Target, the outer membrane protein assembly factor BamE from Burkholderiales: MLCACILAGCAAMTPPQAGQPQVAVLAHWGAPSGRYALADGAERLEYANGPFGRMTWMVDVGRDGRVQAVQQVLNEAHFADFAARVVGLSPAQVLLELGRPAERRQLGWLGGALWSWRYPTNDCLWFQVSFDNEGHASAASYGIDPSCDQPNDSNRN

Starting binder, a nanobody of 119 residues: QVQLQESGGGLVQSGGSLRLSCAASRNLSRFVLVGWYRQAPGNQRELVASIISSGLAMYVDSVKGRFTISRDIAENTVYLQMNSLNPEDTAVYYCKGLYRDGSRYTSYWGKGTQVTVSS

A model of the two together, with the target as the first chain:
């Protein structure tokens, strides 16, 4: 019988907890994949290190250098809440909410874009945000993740 | 062959309600995602609401609190209850579904149903 979940390996997989100092987070999880400024000198640390980019942990650190909040942001409940607020957001605001996407695709020569995030799901879905040619988010929706789709003749609209 | 058929559109006064239906010709539980879209003249088709296989609904800001998407697996039908309608909701409403057949995913669109909201 092995208590591997109590050893250093299980501790490394445990998300940071509120009150922990930032230096402990960095020592444990390494450099974040992104950093974002928050109000009152706080900072959001992005950890997009889950399998195939399906998990992104956001760790908010206050001015005092301590963890204030920790959230896995790539999930259907968060997507539903986000979608109700998405129109008009800037790319920076979208990154602050969802972290870096798995894919960024430029749509046409005038500058529209489509960003896509994978997330933990048993379906072949990913979450997508459209940006208009002025760089503002215009829509959010689910789509079929091309990495798991097997199209055929019946795939006509 | 899967087909989606919308119904329930029509003319309604501002402040009124309508319930749209999207009837699937095949087992609705195979749809991992069903969405309602709308298109007003001169505009691009836009998402209004969607429901995923878990039953969780998603709404755009302009309809949150006024519209409710739901499904009835036994009746193979997805509904859009539209309350507090205003003239800006005037559009052709389309149902779109993502159907799973094994490892294949196919998108199906309905033919649309007209909703007209008079002032």
């Amino acid at each position: 019988m092995l208590c591997a979940c109590i050893l250093a390996g299980c501790a490394a997989m445990t998300p940071p907890q509120a009150g922990q100092p930032q230096v402990a987070v960095l020592a444990h999880w390494g450099a974040p994949s992104g950093r974002y400024a928050l109000a009152d000198g706080a900072e959001r640390l992005e950890y997009a290190n889950g399998p195939f980019g399906r998990m992104t942990w956001m760790v908010d650190v206050g001015r005092d250098g301590r963890v204030q909040a920790v959230q896995q942001v790539l999930n259907e409940a968060h997507f539903a809440d986000f979608a109700a607020r998405v129109v008009g957001l800037s790319p920076a605001q979208v990154l602050l909410e969802l972290g870096r996407p798995a894919e960024r695709r430029q749509l046409g020569w005038l500058g529209g874009a489509l960003w896509s995030w994978r997330y933990p799901t048993n379906d072949c879905l990913w979450f997508q945000v459209s940006f208009d040619n002025e760089g503002h988010a215009s829509a959010a929706s689910y789509g079929i993740d091309p990495s798991c789709d097997q199209p055929n003749d019946s795939n006509r609209n | 062959q899967v087909q989606l058929q919308e119904s329930g559109g029509g003319l309604v006064q501002s402040g009124g309600s309508l319930r749209l239906s999207c009837a699937a010709s095949r087992n609705l539980s195979r749809f991992v995602l069903v969405g309602w879209y709308r298109q007003a003249p001169g505009n691009q088709r836009e998402l209004v609401a969607s429901i995923i296989s878990s039953g969780l609904a998603m709404y755009v800001d302009s309809v949150k609190g006024r519209f409710t998407i739901s499904r009835d697996i036994a009746e193979n039908t997805v509904y859009l209850q539209m309350n507090s309608l205003n003239p800006e909701d005037t559009a052709v409403y389309y149902c779109k579904g993502l159907y799973r057949d094994g490892s294949r995913y196919t998108s199906y669109w309905g033919k649309g149903t007209q909703v007209t909201v008079s002032s």

The site on BamE had a helical part (E76, A77, F79, A80, A83 and A84), a strand surface that was largely hydrophobic (L125, F127, A140, S141, Y142 and I144), and loops rich in polar residues (D123, C124, C148 to P151, R156 and N157). In the starting design, the nanobody's CDR1 lay over target D123, L125 and Y142, its CDR2 spanned the helical part and the strands, and its CDR3 reached C124, I144 and Q150. Framework residues met target S141 and A84. Numbering runs sequentially along each chain and follows no antibody scheme.

All structures and binding effects described here were computed, not measured. Each candidate added a mutation to the baseline, the best design up to that point, and was compared with it.

## Candidate 1: position 104

Changing R to I at position 104, in CDR3, was predicted to diminish binding, and the starting design remained the baseline. The arginine had rested against target Q150, whereas the isoleucine variant could not be placed reliably on the target. A branched hydrocarbon may suit this polar loop poorly, though that is tentative without a dependable structure.

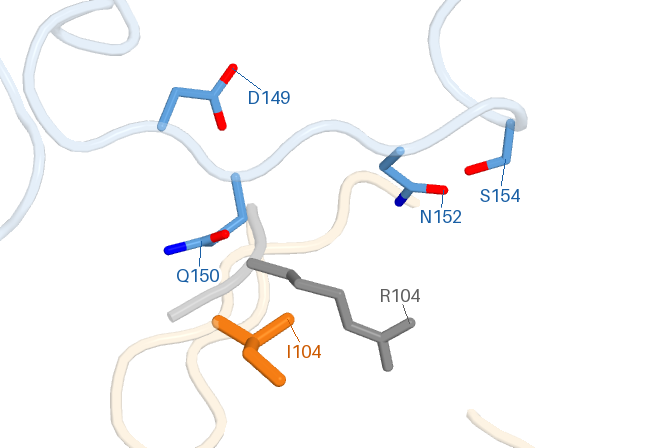
R to I at binder position 104 near target D149, Q150, N152 and S154, with the old side chain in gray, the new one in orange and the target's residues in blue. These views use one predicted model apiece and draw its polar contacts as dashes; the text counts only contacts that most of the models share.

## Candidate 2: position 52

A large boost in binding was predicted for I to V at position 52, in CDR2, and this candidate became the baseline. Valine kept the isoleucine's contacts with target E76 and Y142. Nearby, binder L56 gained a contact with target A77, and binder M58 with target A80. Removing a single carbon may have let CDR2 settle closer to the helical surface.

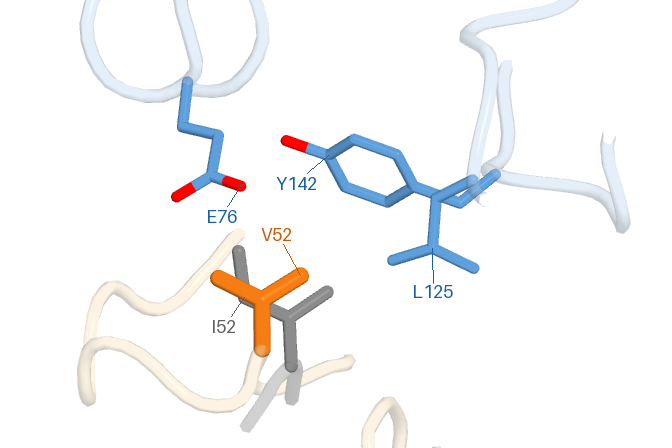
I to V at binder position 52, with target E76, L125 and Y142.

## Candidate 3: position 56

L to A at position 56, also in CDR2, was predicted to diminish binding and was dropped. Leucine had covered target E76 and A77, but alanine only grazed E76. A new hydrogen bond from binder Y105 to the backbone of target C124 did not make up the difference. The position appeared to need enough hydrocarbon to reach across the helix.

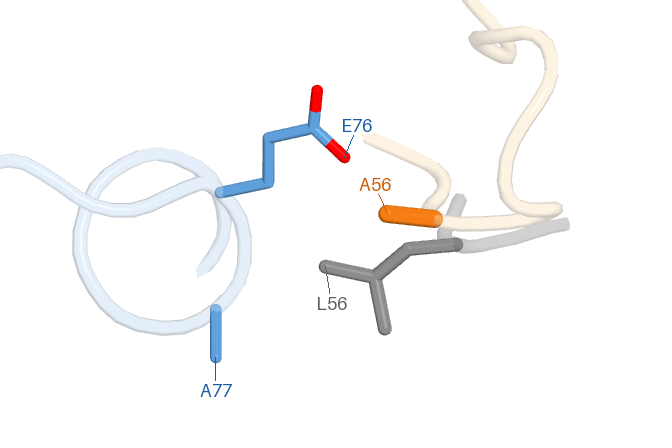
L to A at binder position 56, with target E76 and A77.

## Candidate 4: position 32

With V to T at position 32, in CDR1, predicted binding was diminished, so valine stayed. It had touched both D123 and L125 on the target, and threonine kept only D123. The two side chains are nearly the same shape, which suggests that the trouble lay in bringing a hydroxyl next to the nonpolar L125.

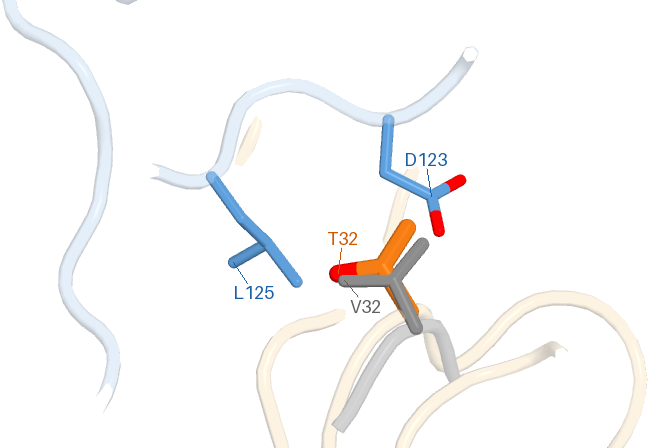
V to T at binder position 32, with target D123 and L125.

## Candidate 5: position 106

The mutation T to V at position 106, in CDR3, was predicted to boost binding and joined V52 in the baseline. Neither residue made lasting contact with the target. However, binder S103 gained a backbone-to-backbone hydrogen bond with target Q150. The benefit was probably indirect, with valine perhaps favoring a CDR3 shape that lined up with the target loop.

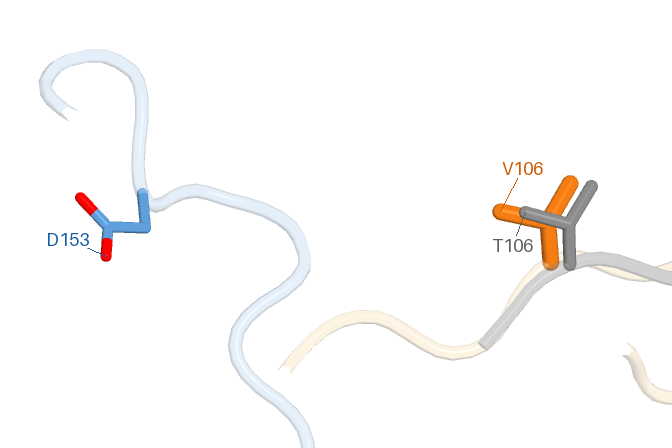
T to V at binder position 106, with target D153.

## Candidate 6: position 101

D to Y at position 101, in CDR3, left predicted binding about the same and was not kept. Aspartate had no persistent partner on the target, and tyrosine merely brushed target D153 and R156. An aromatic ring at the rim of the interface probably buried too little surface to matter.

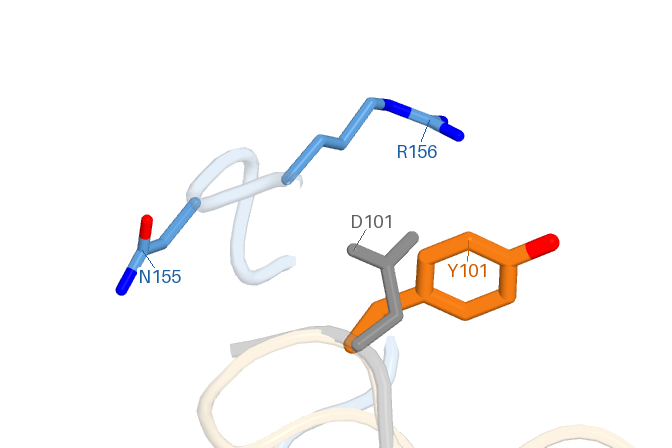
D to Y at binder position 101, with target N155 and R156.

## Candidate 7: position 58

Changing M to F at position 58, in CDR2, was predicted to diminish binding sharply, and methionine was retained. In the baseline it sat among target A80, A83, F127 and Y142, where the helical part meets the strands. Phenylalanine gave no trustworthy model of the complex, so its contacts are unknown. A flexible, unbranched chain may fit this hydrophobic space in a way that a rigid ring cannot.

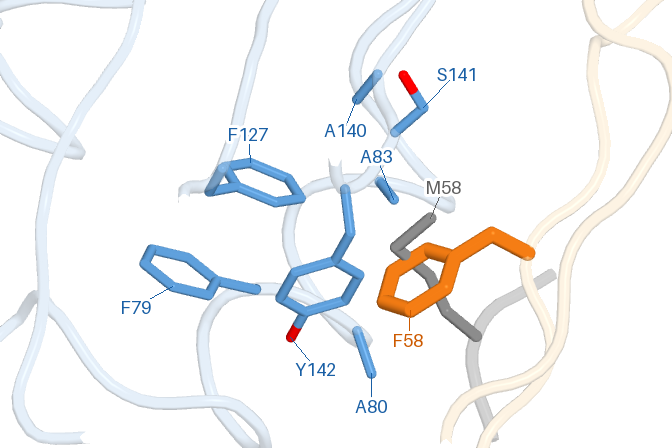
M to F at binder position 58, with target F79, A80, A83, F127, A140, S141 and Y142.

## Candidate 8: position 102

No real change in binding was predicted for G to S at position 102, in CDR3, and the baseline stood. Neither residue engaged the target consistently. The loop apparently did not depend on glycine's extra backbone freedom here, and had no use for the added hydroxyl.

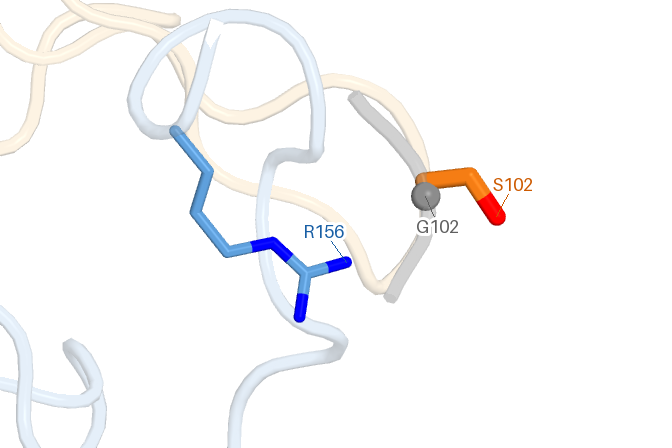
G to S at binder position 102, with target R156.

## Candidate 9: position 56

L to I at position 56 was predicted to boost binding, and the baseline now carried V52, I56 and V106. Isoleucine lay against target E76 and A77 just as leucine had, so the contacts alone do not explain the gain. It has the same size and hydrophobicity but branches nearer the backbone, which may have improved the fit or steadied CDR2.

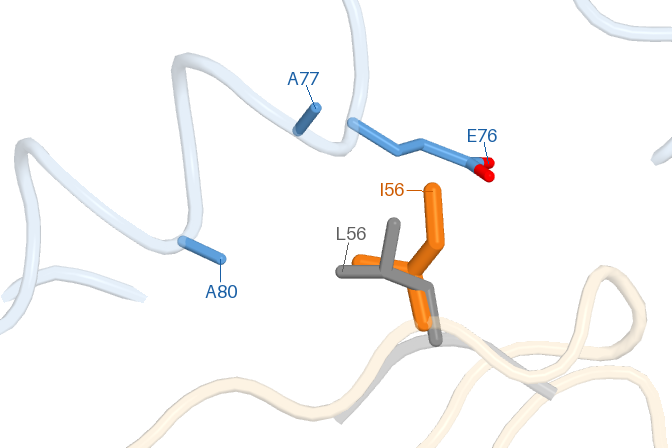
L to I at binder position 56, with target E76, A77 and A80.

## Candidate 10: position 103

Predicted binding held roughly level with S to A at position 103, in CDR3, and the mutation was set aside. Both residues leaned against target Q150 and formed the same backbone-to-backbone hydrogen bond with it. Because that bond uses main-chain atoms, the serine hydroxyl seems to have been dispensable.

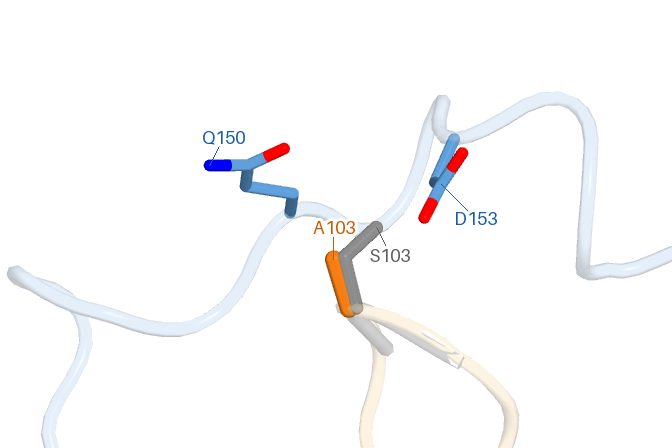
S to A at binder position 103, with target Q150 and D153.

## Candidate 11: position 98

L to W at position 98, in CDR3, made little difference to predicted binding, so leucine stayed. Tryptophan preserved the contact with target I144, and binder V52 picked up one with target L125. There was evidently room for a larger hydrophobic group, but leucine may already have covered the useful part of I144.

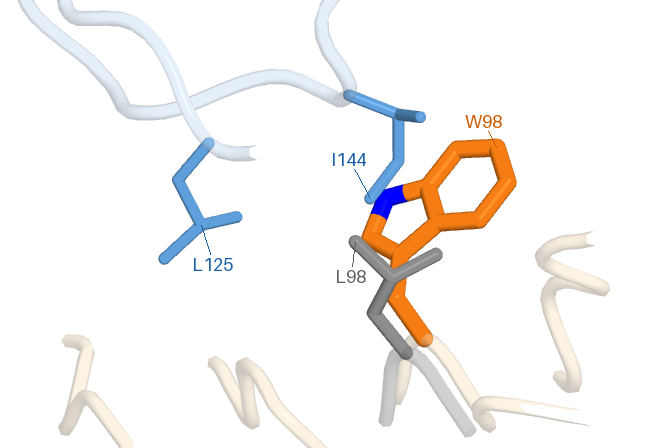
L to W at binder position 98, with target L125 and I144.

## Candidate 12: position 53

For S to Q at position 53, in CDR2, predicted binding was essentially unchanged, as was the baseline. Serine had formed a hydrogen bond with target D123, while the longer glutamine only skimmed it. That bond may have been worth little overall, as is common when water can satisfy both partners.

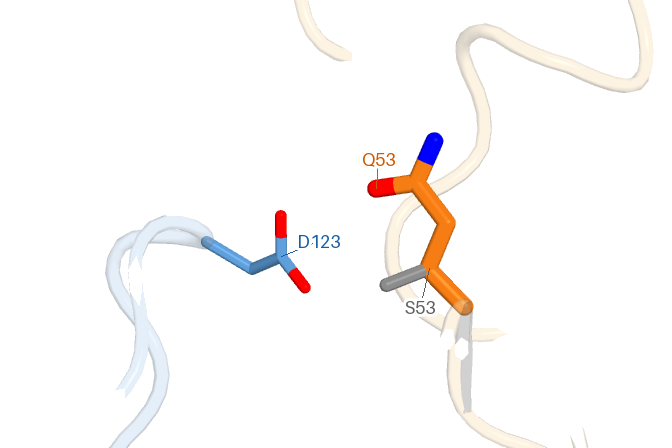
S to Q at binder position 53, with target D123.

## Candidate 13: position 54

The mutation S to D at position 54, in CDR2, was predicted to diminish binding and was discarded. Serine had been hydrogen bonded to target E76. Aspartate instead put a negative charge beside that glutamate, and binder I56 lost its contact with target A77. Repulsion probably eased this part of CDR2 away from the helix.

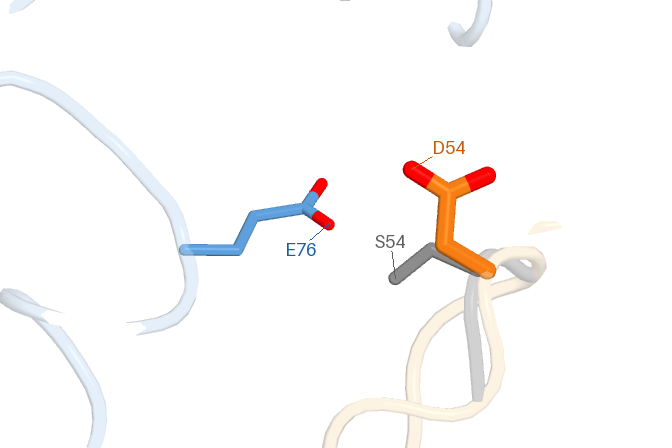
S to D at binder position 54, with target E76.

## Candidate 14: position 32

V to A at position 32 was about neutral for predicted binding and was not carried forward. Alanine still touched target D123 and L125, and binder Y105 gained a hydrogen bond to the backbone of target C124. Taken with the threonine result, this suggests that staying nonpolar mattered more here than matching valine's size.

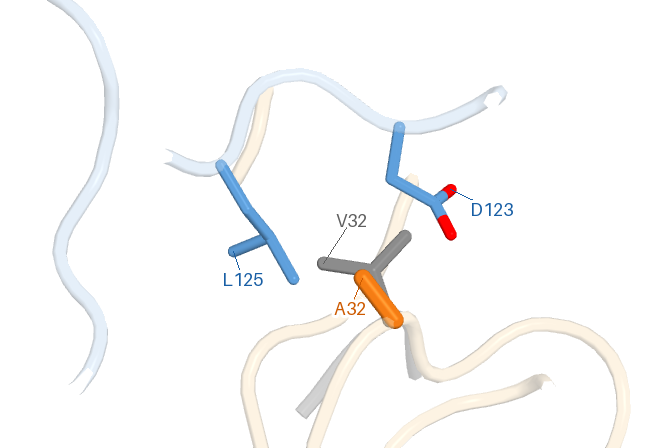
V to A at binder position 32, with target D123 and L125.

## Candidate 15: position 104

Changing R to S at position 104 had no clear effect on predicted binding, and arginine remained. In this baseline the arginine lay against target P151, while serine formed a hydrogen bond to the backbone of target Q150. Neither length nor positive charge seemed essential. The earlier isoleucine result, although from a different baseline, is consistent with a preference for polar residues here.

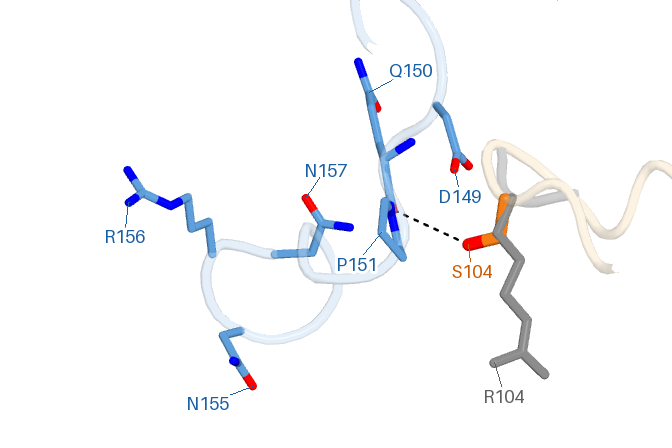
R to S at binder position 104, with target D149, Q150, P151, N155, R156 and N157.

## Candidate 16: position 57

A to F at position 57, in CDR2, was predicted to diminish binding greatly, so alanine was kept. Both residues made only glancing contact with target A80, and binder D61 gained a contact with target A84. These contacts do not account for the loss. One possibility is that the bulky ring disturbed the positioning of its neighbors, binder I56 and M58.

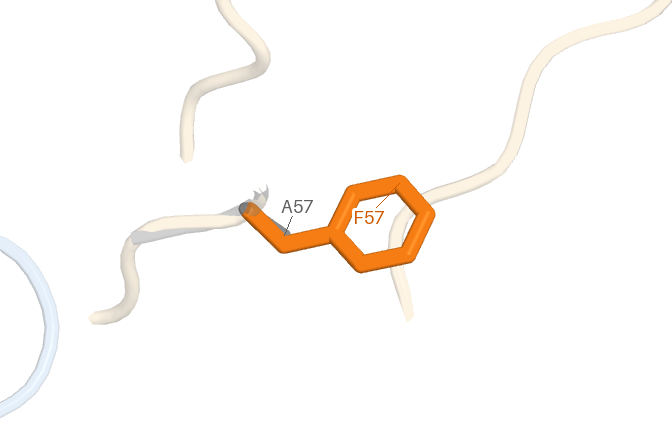
A to F at binder position 57, with no target residue close enough to be drawn.

## Candidate 17: position 56

With I to H at position 56, predicted binding was severely diminished, and the baseline kept isoleucine. Histidine still reached target E76 and A77, so no missing partner explains the drop. Its flat, polar ring was probably a poor match for the methyl of A77 and the hydrocarbon stem of E76. Across the residues tried here, a full-sized aliphatic side chain did best.

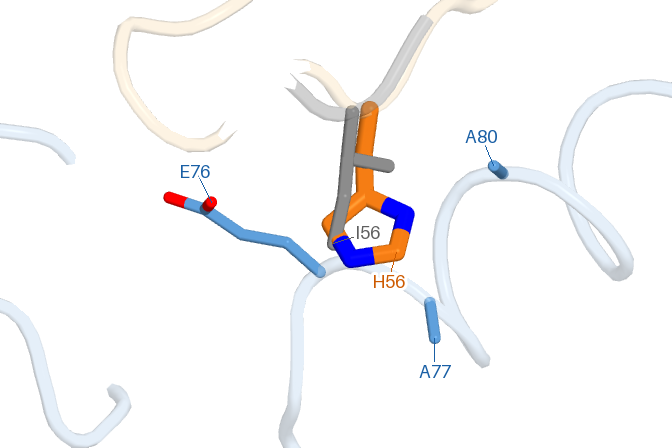
I to H at binder position 56, with target E76, A77 and A80.

## Final design

The best design overall was candidate 9, which combined I to V at position 52, L to I at position 56 and T to V at position 106. Its predicted binding was far better than that of the starting design, and its interface was modelled with confidence.

Final sequence: QVQLQESGGGLVQSGGSLRLSCAASRNLSRFVLVGWYRQAPGNQRELVASIVSSGIAMYVDSVKGRFTISRDIAENTVYLQMNSLNPEDTAVYYCKGLYRDGSRYVSYWGKGTQVTVSS

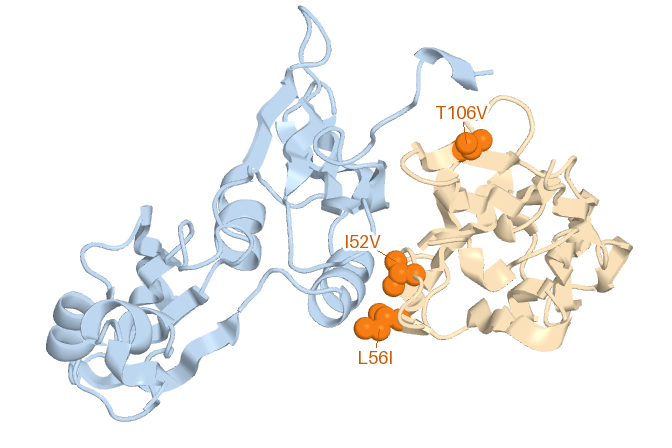
The whole final complex, with the target in pale blue, the binder in pale orange and the side chains that differ from the start as orange spheres.

## What the predictions favored against BamE

The predictions favored a closely fitted CDR2, where all the largest effects arose. On the binder, that meant a compact valine at 52 against target E76 and Y142, isoleucine at 56 over target E76 and A77, and flexible methionine at 58 among target A80, A83, F127 and Y142. They also favored a small residue at 57 and an uncharged hydrogen bond donor, serine, at 54 beside target E76.

Elsewhere on the binder, position 32 suited a small nonpolar residue next to target L125, and 98 accepted leucine or tryptophan against target I144. CDR3 held target Q150 through the backbone of 103, apparently helped by valine at 106, and 104 accepted a long or short polar residue. The substitutions tried at 53, 101, 102 and 103 mattered little. Binder L33, L47, K64 and Y105 also contacted the target but were never varied.

The changes to avoid, by these predictions, were rings at 56, 57 or 58, shortening 56 to alanine, a negative charge at 54, a hydroxyl at 32 and a branched hydrophobic residue at 104.